A nanobody against a thioredoxin domain from Burkholderiales

A tryptophan offers its broad indole ring from a loop of the target, a thioredoxin domain-containing protein from Burkholderiales, beside a stretch of chain rich in aspartate and glutamate. The binder is a nanobody, numbered sequentially along its chain. All structures and changes in binding described here are computed predictions, and no measurement confirms them.

Target sequence: MPVFDPVADRTALAAALAGGNTRLVACLCAAWCGTCREYAQTFEQLAAKHPELCFVWVDIETHADWLDDHDIENFPTLLVQDAPQSPGQARFFGPVLPAIGILERMLDADVLGNATVAAPALREHLRAA

Starting nanobody: QVQLQESGGGSVQAGGSLKLSCAASGRTSNINVMGWFRQAPGQDREFVATILRRGKAYYADSVKGRFTISRDNAKNTGYLQMNSLKPEDTAVYYCAARESGGGSLMDAYAYWGQGTQVTVSS

Computed backbone of the complex, before any changes:
């Protein structure tokens, strides 16, 4: 799958998430951030290698209203979110180093486990958009 | 639709302070982000600071700790308090704004002011 733009690819993104079990992997970034621009290529490479996952790029300025009052302090920030039983939970929500090996270990599904943390209800916002 | 007007520029000695204002008019209810960019002669326009409607601010490393961005949503006005000014802060400062729910990953500040000159002498 490609890395989705939540506006330009809205219909395809909603269809990808409608399966109920498709894991969302979102990168939260800003257009003016140099580290984010460098990371974008790595994120596209991950998406190409993992077609079973749904990858999305979220500009935090464009989509500030989807952050549910969470402040993003560092970039890039990764959000990994399953079809949650409670909105606003994620398997991972935090800053990441732009190191593909760390992310690939997390995408090796048995590593993340079942624990969740409080996070933006991004999956719900993407389906409603 | 949205017009931005900067004010508060001028000349100051190194170590001094200035406060820039950016008054927005027109269809301002959709403005989600206000920001400041600057351009020195012979340089590309560079990011200085942005502030979201909710008040979260972000800064370029070169100004962090010296500049403070703020906004008054009731007045549709943004501010940039610039302290401890250095000669390298000399530039034309532009106010810019983005709408909420706007387009794609494309670049993105749709509205720009005409700029205000800030000159810091040594």
């Amino acid at each position: 799958m490609p890395v989705f733009d939540p506006v330009a690819d809205r219909t395809a993104l909603a269809a990808a998430l409608a399966g109920g079990n498709t894991r969302l992997v979102a990168c939260l970034c800003a257009a003016w951030c140099g580290t984010c621009r460098e990371y974008a290529q790595t994120f596209e490479q991950l998406a190409a290698k993992h077609p079973e996952l749904c990858f999305v790029w979220v500009d935090i300025e464009t989509h500030a209203d989807w952050l549910d009052d969470h402040d993003i302090e560092n970039f890039p920030t990764l959000l990994v979110q399953d079809a949650p039983q409670s909105p606003g939970q994620a398997r991972f929500f935090g800053p990441v180093l732009p190191a593909i090996g760390i992310l690939e270990r997390m995408l090796d599904a048995d590593v993340l486990g079942n624990a969740t943390v409080a996070a933006p209800a991004l999956r719900e916002h993407l389906r409603a958009a | 639709q949205v017009q931005l007007q900067e004010s508060g520029g001028g000349s100051v000695q190194a170590g001094g302070s200035l406060k820039l204002s950016c008054a927005a008019s027109g269809r301002t209810s959709n403005i989600n982000v206000m920001g400041w960019f600057r351009q020195a002669p012979g340089q590309d326009r560079e990011f200085v600071a942005t502030i979201l409607r909710r008040g979260k601010a972000y800064y370029a490393d070169s100004v962090k700790g010296r500049f403070t961005i703020s906004r008054d949503n009731a007045k549709n006005t943004g501010y940039l308090q610039m302290n401890s000014l250095k000669p390298e802060d000399t530039a034309v400062y532009y106010c810019a704004a983005r709408e909420s729910g706007g387009g794609s990953l494309m670049d993105a500040y749709a509205y720009w002011g005409q700029g205000t000159q800030v000159t810091v002498s040594s």

At the outset, the nanobody's framework Phe47 and CDR2 Tyr58 rest against the target's Trp32. The target's Glu61 meets side chains from all three CDRs, while its Asp69, Asp71 and Glu73 pair with basic residues of CDR2. Each step edits the working design, meaning the best nanobody so far, and is compared with it. Edited residues always belong to the nanobody.

Step 1. Ser104→Met/Asp107→Ser, both in CDR3, is predicted to destabilize the complex. Ser104 originally grazes the target's Asp5, and Asp107 its Ala31. The variant cannot be placed reliably on the target, so its contacts are unknown. Methionine may need more room than serine leaves, but the two effects cannot be separated. Neither edit is kept.

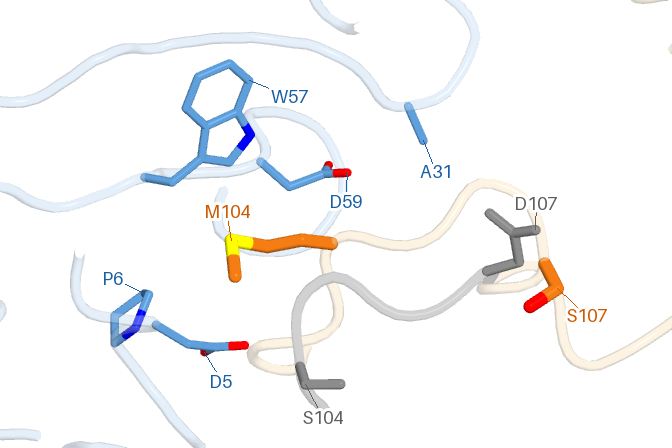
Ser104→Met/Asp107→Ser laid onto the earlier pose near target Asp5, Ala31 and Trp57, with old side chains gray, new ones orange and target residues blue. The close-ups each come from a single predicted structure, whose polar contacts are dashed; some don't hold up in repeat predictions, and the text doesn't count them.

Step 2. With Asn32→Ser/Leu105→Phe/Tyr109→Gly, predicted stability is essentially unchanged. In CDR1, serine only brushes the target's Glu61, whose backbone the asparagine had hydrogen-bonded. In CDR3, position 105 gives up the target's Asp5 and Trp57, and position 109 its hydrogen bond to Glu61. A new bond from the nanobody's Ser100 to the target's Asp65 may compensate, or the lost contacts may be worth little. The working design stays as it is.

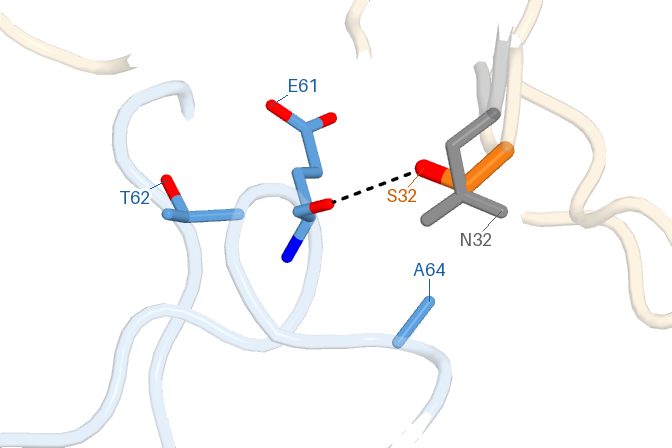
Asn32→Ser beside target Glu61, Thr62 and Ala64.

Step 3. Tyr58→Phe/Arg98→Glu/Tyr109→Asn is expected to destabilize the complex, and the edits are dropped. Before them, Tyr58 lies against the target's Trp32, Ile60 and Phe75, and Tyr109 hydrogen-bonds to its Glu61. Arg98, in CDR3, forms salt bridges with the target's Asp59 and Glu61. No dependable pose emerges afterward. A carboxylate facing these acids could be repelled, although the charge reversal is not tested alone.

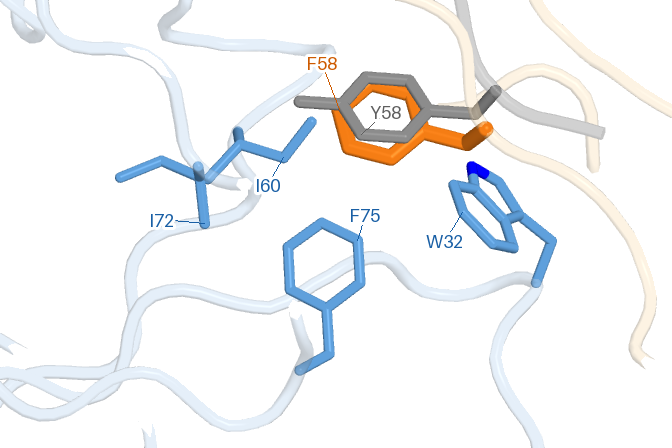
Tyr58→Phe with target Trp32, Ile60, Ile72 and Phe75.

Step 4. The conservative pair Tyr58→Phe/Glu99→Asp is predicted to destabilize the complex. Phenylalanine keeps the ring but lacks the hydroxyl, the likely source of tyrosine's hydrogen bond to the backbone of the target's Ile72. Aspartate shortens a CDR3 side chain that has no lasting hold on the target. The variant's position is uncertain, leaving the cause open, and the pair is set aside.

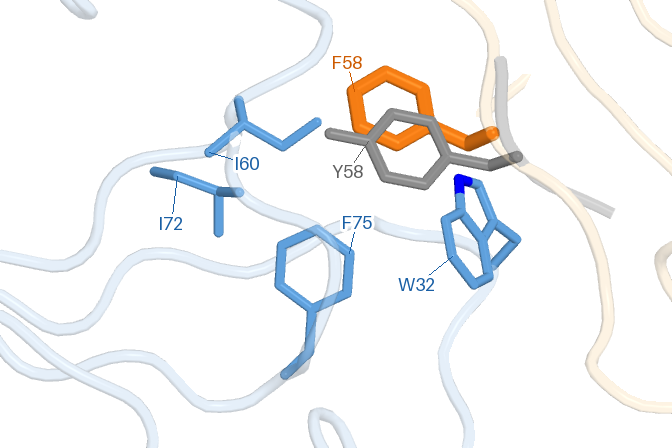
Tyr58→Phe and the target's Trp32, Ile60, Ile72 and Phe75.

Step 5. For Asn32→Tyr/Tyr58→Phe, the prediction is a less stable complex. A bulky ring replaces the small CDR1 amide that bonds to the backbone of the target's Glu61, and position 58 again loses its hydroxyl. Crowding near Glu61 is conceivable, but there is no trustworthy model in which to check it. The working design is unchanged.

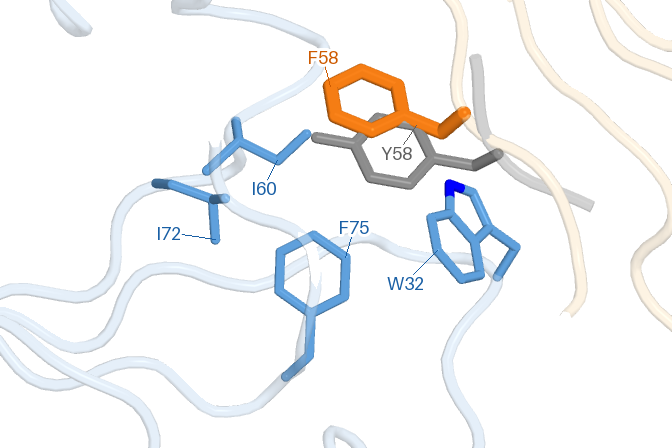
Target Trp32, Ile60, Ile72 and Phe75 around Tyr58→Phe.

Step 6. Thr50→Gly/Gly103→Ser is computed to destabilize the complex and is not retained. Glycine removes the CDR2 side chain that hydrogen-bonds to the target's Glu61. Serine adds a side chain where CDR3 skims the target's Val7 and Thr62. Either the missing hydroxyl or a less pliant loop could matter, but the binding geometry remains unresolved.

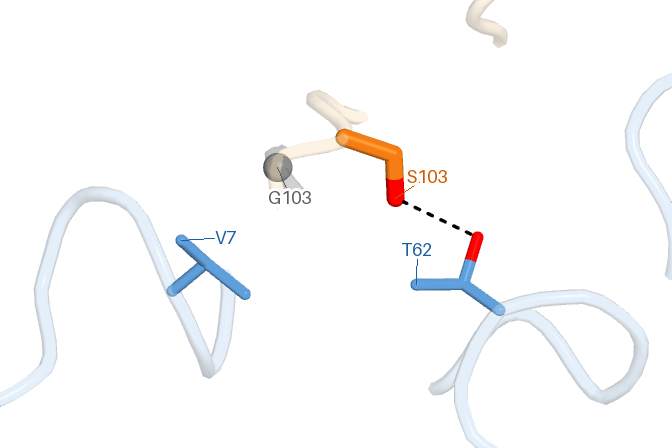
Gly103→Ser near target Val7 and Thr62.

Step 7. Tyr58→Phe/Ser100→Pro is predicted to stabilize the complex greatly. Phe58 stays against the target's Trp32 and Ile60, without tyrosine's bond to Ile72 or its contact with Phe75. Pro100, like the serine, has no persistent target contact, yet nearby Met106 of the nanobody now settles on the target's Ala31 and Trp32. The salt bridge to the target's Asp71 passes from Arg54 to Lys56, which releases Glu73.

Proline restricts the backbone and may shape CDR3 so that methionine can cover the indole. Phe58 has so far appeared only in less stable variants, which points toward the proline or the combination, though neither edit is isolated. Both enter the working design.

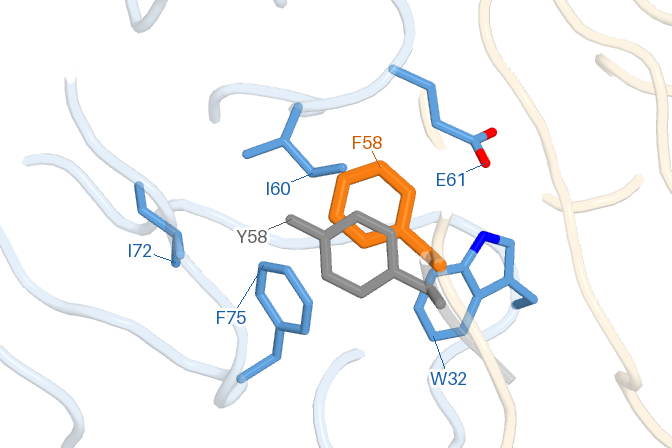
Tyr58→Phe among target Trp32, Ile60, Glu61, Ile72 and Phe75.

Step 8. A large destabilization is predicted for Glu99→Gly. The glutamate makes no sustained contact with the target, and the variant has no reliable pose, so contacts do not explain the result. Glycine may loosen CDR3 next to Pro100, or remove an interaction within the nanobody. A role in supporting the loop would also fit the aspartate variant of step 4. Glu99 stays.

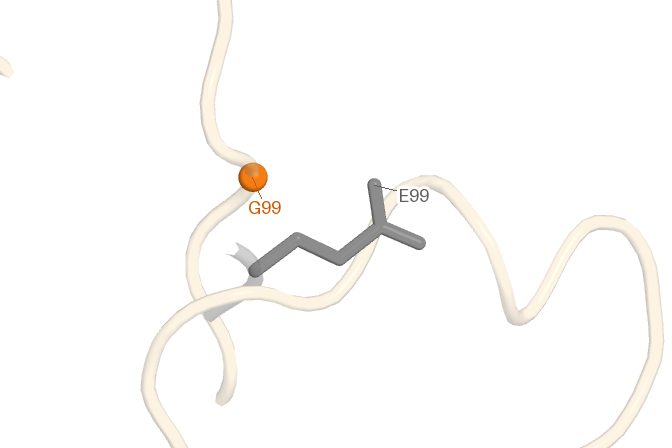
Glu99→Gly, with no target residue close enough to be drawn.

Step 9. Asn30→Ser/Lys56→Leu/Leu105→Ile is expected to destabilize the complex severely. Asn30, in CDR1, has no regular partner on the target, and Leu105 just reaches its Ala31. Lys56 pairs with the target's Asp71, which leucine cannot do. No clear pose results. A nonpolar side chain among acids and a branch close to the CDR3 backbone are both plausible costs, and all three edits are discarded.

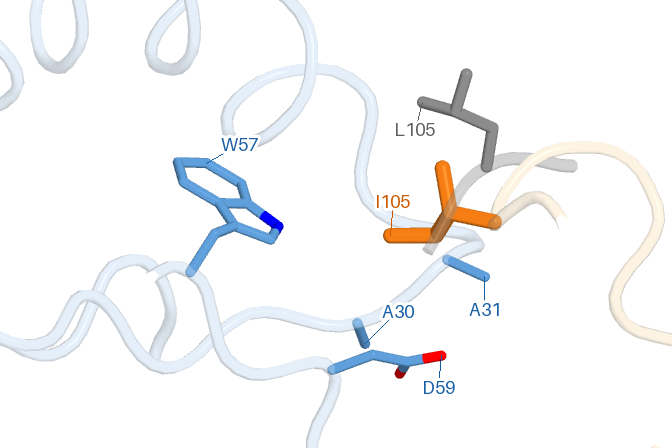
Leu105→Ile near target Ala30, Ala31, Trp57 and Asp59.

Step 10. With Lys56→Leu/Leu105→Ile/Tyr109→Asn, the modelled complex is strongly destabilized. These edits replace the lysine paired with the target's Asp71, the leucine near its Ala31 and the tyrosine bonded to its Glu61. Placement is again uncertain. Suspicion falls on the two edits shared with step 9, without distinguishing between them, and the working design stands.

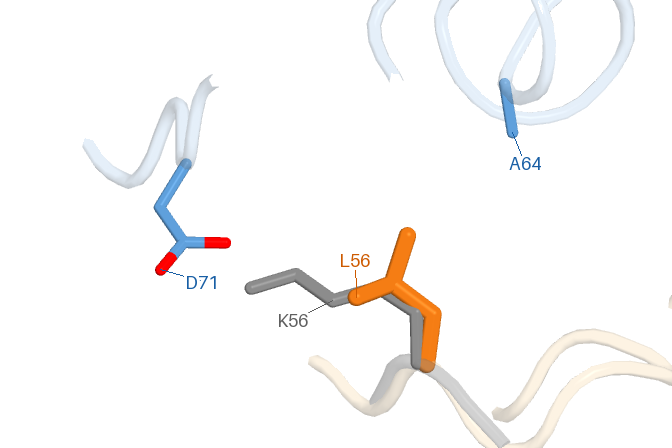
Lys56→Leu laid onto the earlier pose beside target Ala64 and Asp71.

Step 11. Arg98→Gln/Asp107→Ser/Tyr109→Asn is predicted to stabilize the complex, and all three edits are carried forward. None of the new side chains holds the target steadily. Arg98's salt bridges to the target's Asp59 and Glu61 disappear, along with its hydrogen bond to Thr62 and Tyr109's to Glu61.

The nanobody instead shifts its pose. Its Thr50 now presses on the target's Trp32, Leu52 moves from Glu61 to Ala64 and Asp68, and Lys56 leaves Asp71 for Ile72. Smaller, neutral side chains in CDR3 may permit a closer fit elsewhere, though no single edit can be credited. Salt bridges carry a cost in displaced water, and these appear dispensable in the new arrangement.

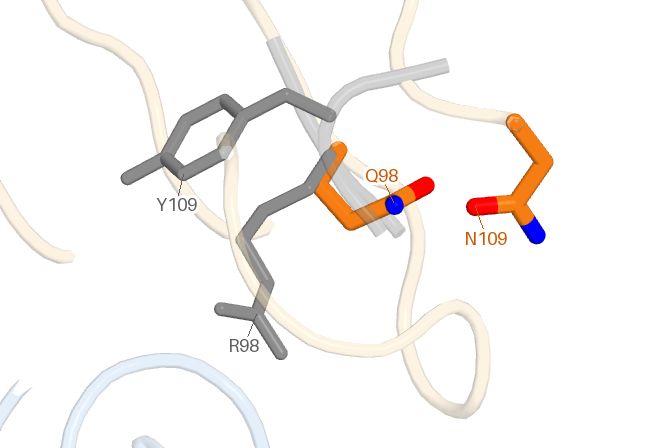
Arg98→Gln/Tyr109→Asn with the earlier nanobody laid onto the variant's pose and no target residue near enough to draw.

Step 12. Lys56→Thr leaves the predicted stability about where it was. Lysine lies against the target's Ile72 and hydrogen-bonds to its backbone, whereas threonine bonds to Asp68 and the backbone of Asp69. The nanobody's Arg54 loses a salt bridge to Asp68 but comes to rest on Asp69. The trade suggests that this position can work through hydrogen bonds without a positive charge. Lys56 is retained.

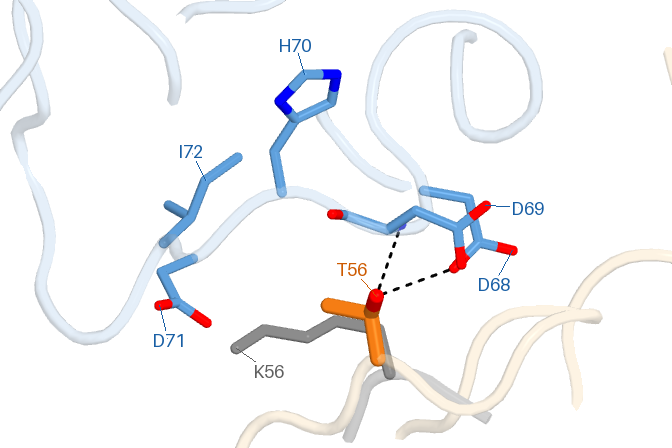
Lys56→Thr along the target loop from Asp68 to Ile72.

Step 13. Thr50→Tyr/Phe58→Ala/Met106→Glu is computed to destabilize the complex sharply. All three original side chains touch the target's Trp32, and Phe58 by now also reaches its Ile60, Ile72 and Phe75. The edits enlarge one, cut back another and put a charge on the third. The variant finds no convincing pose, probably because the nonpolar cover over the indole is disrupted, and it is abandoned.

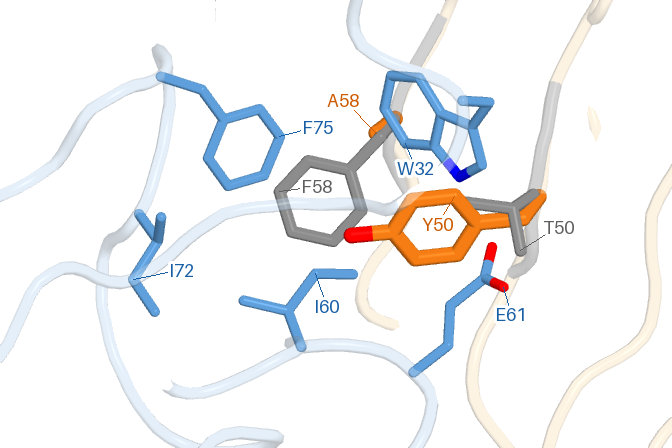
Thr50→Tyr/Phe58→Ala laid onto the earlier pose with target Trp32, Ile60, Glu61, Ile72 and Phe75.

Step 14. For Val33→Ile/Thr50→Ile/Leu105→Val, the prediction is a far less stable complex. Each original residue touches the target's Glu61: Val33 of CDR1 by packing, Thr50 by a hydrogen bond, and Leu105 by packing and a backbone hydrogen bond. Isoleucine at position 50 has no hydroxyl to offer, and the other edits reshape the carboxylate's surroundings. Without a reliable model these remain possible causes, and none of the edits is kept.

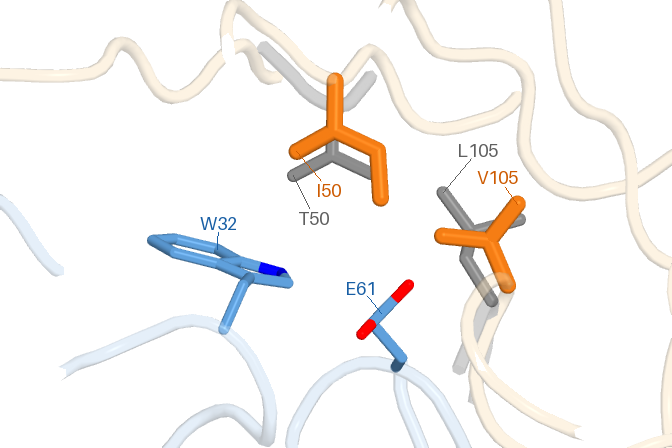
Thr50→Ile/Leu105→Val with target Trp32 and Glu61.

Step 15. Arg54→Ser/Gly103→Leu/Ser104→Gln is predicted to destabilize the complex greatly. Serine cannot reproduce Arg54's salt bridges to the target's Asp68 and Asp69. Gly103 and Ser104 run close to the target's Glu61 and Thr62, where larger side chains may not fit. The variant's contacts cannot be established, so lost charge and added bulk both remain candidates. The working design is unaltered.

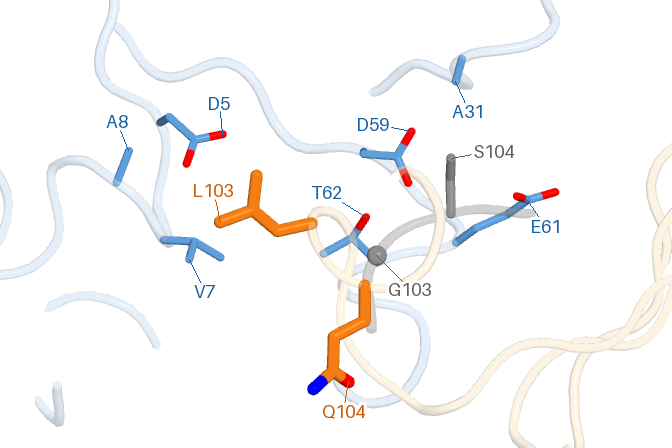
Gly103→Leu/Ser104→Gln laid onto the earlier pose near target Val7, Asp59, Glu61 and Thr62.

Step 16. Leu52→Phe, in CDR2, is predicted to stabilize the complex. Leucine touches the target's Ala64 and Asp68, and the phenyl ring keeps these contacts while extending to Ile60 and Glu61. The nanobody's Lys56 also gains packing and a backbone hydrogen bond with Asp68. The broader ring apparently fills space that leucine leaves open, for even acidic residues offer methylene groups to lean on. Phe52 joins the working design.

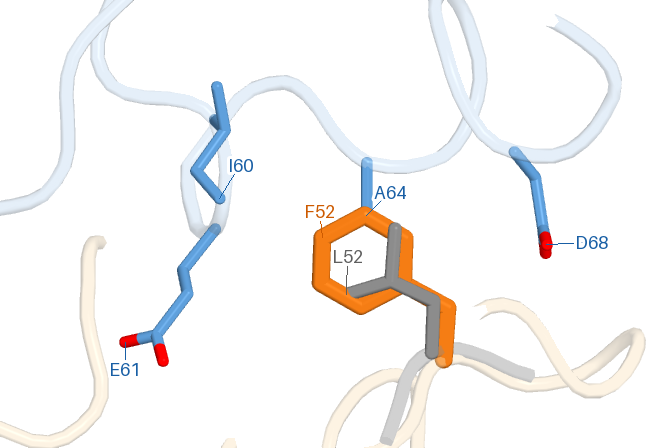
Leu52→Phe with target Ile60, Glu61, Ala64 and Asp68.

Step 17. Ser104→Ile brings a large predicted destabilization and is rejected. Serine nestles against the target's Glu61 while its backbone hydrogen-bonds to Thr62. The isoleucine variant has no well-defined pose. Its branched side chain probably obstructs this close approach, a reading consistent with the methionine and glutamine variants, although those carry other edits too.

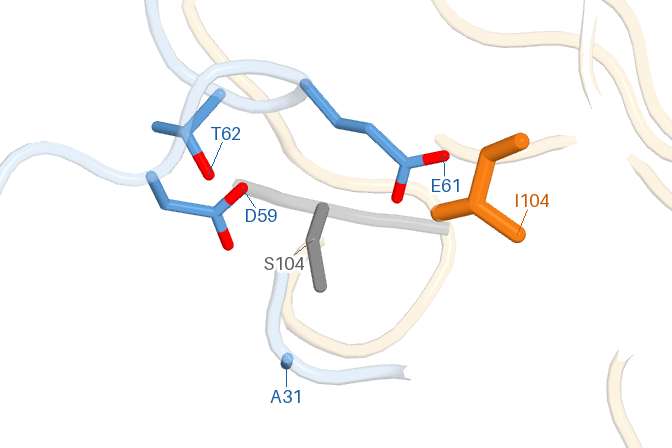
Ser104→Ile near target Ala31, Asp59, Glu61 and Thr62.

Step 18. Phe52→Leu/Lys56→Gly is expected to destabilize the complex. Leucine withdraws from the target's Ile60 and Glu61, keeping only Ala64 and Asp68. Glycine scarcely meets Asp68 and loses lysine's hydrogen bonds to that residue and Ile72. Since the first edit reverses step 16, it likely explains at least part of the loss. Phe52 and Lys56 remain.

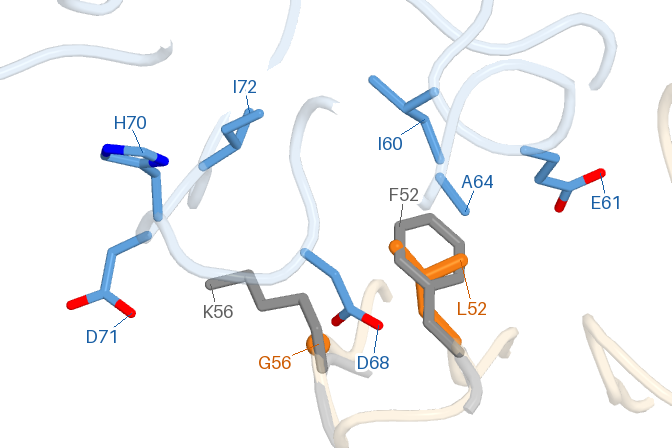
Phe52→Leu/Lys56→Gly with target Ile60, Glu61, Ala64, Asp68 and Ile72.

The best design overall is that of step 16, carrying Leu52→Phe/Tyr58→Phe/Arg98→Gln/Ser100→Pro/Asp107→Ser/Tyr109→Asn. Its interface is modelled with confidence, and its complex is predicted to be far more stable than the starting one.

Final nanobody: QVQLQESGGGSVQAGGSLKLSCAASGRTSNINVMGWFRQAPGQDREFVATIFRRGKAFYADSVKGRFTISRDNAKNTGYLQMNSLKPEDTAVYYCAAQEPGGGSLMSANAYWGQGTQVTVSS

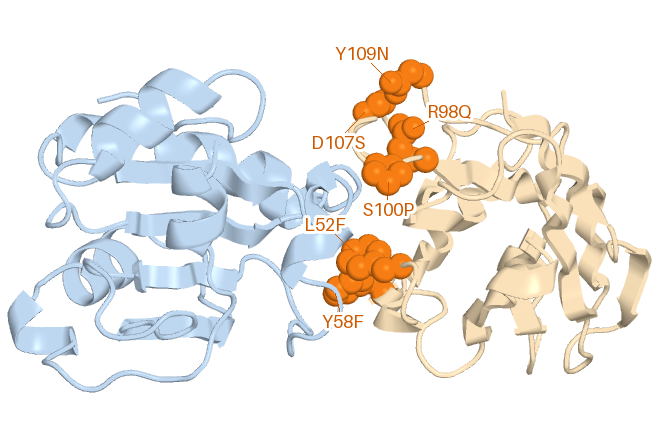
The whole final complex, with the target pale blue, the nanobody pale orange and the side chains that differ from the start as orange spheres.

For this target, the predictions favor a close, largely nonpolar cover over Trp32, supplied by the nanobody's Phe47, Thr50, Phe58 and Met106. Phe58 extends that cover to the target's Ile60, Ile72 and Phe75, and a second aromatic ring at position 52 spans Ile60, Glu61, Ala64 and Asp68. The target's Glu61 is best served by a small hydroxyl side chain at position 50, packing from Val33, and the backbone of Leu105, with a small serine at 104 beside it. Along the acidic loop, the predictions favor arginine at 54, though it is never tested alone, and a hydrogen-bonding side chain at 56, either lysine or threonine.

Away from direct contact, the favored CDR3 keeps Glu99 and has proline at 100 and neutral polar residues at 98, 107 and 109, the latter four supported only in combination. The predictions argue most directly against glycine at 99 and bulk at 104, and more tentatively against stripping the cover from Trp32 or facing the target's acids with another acid. Despite those acids, they favor a close fit over accumulating salt bridges.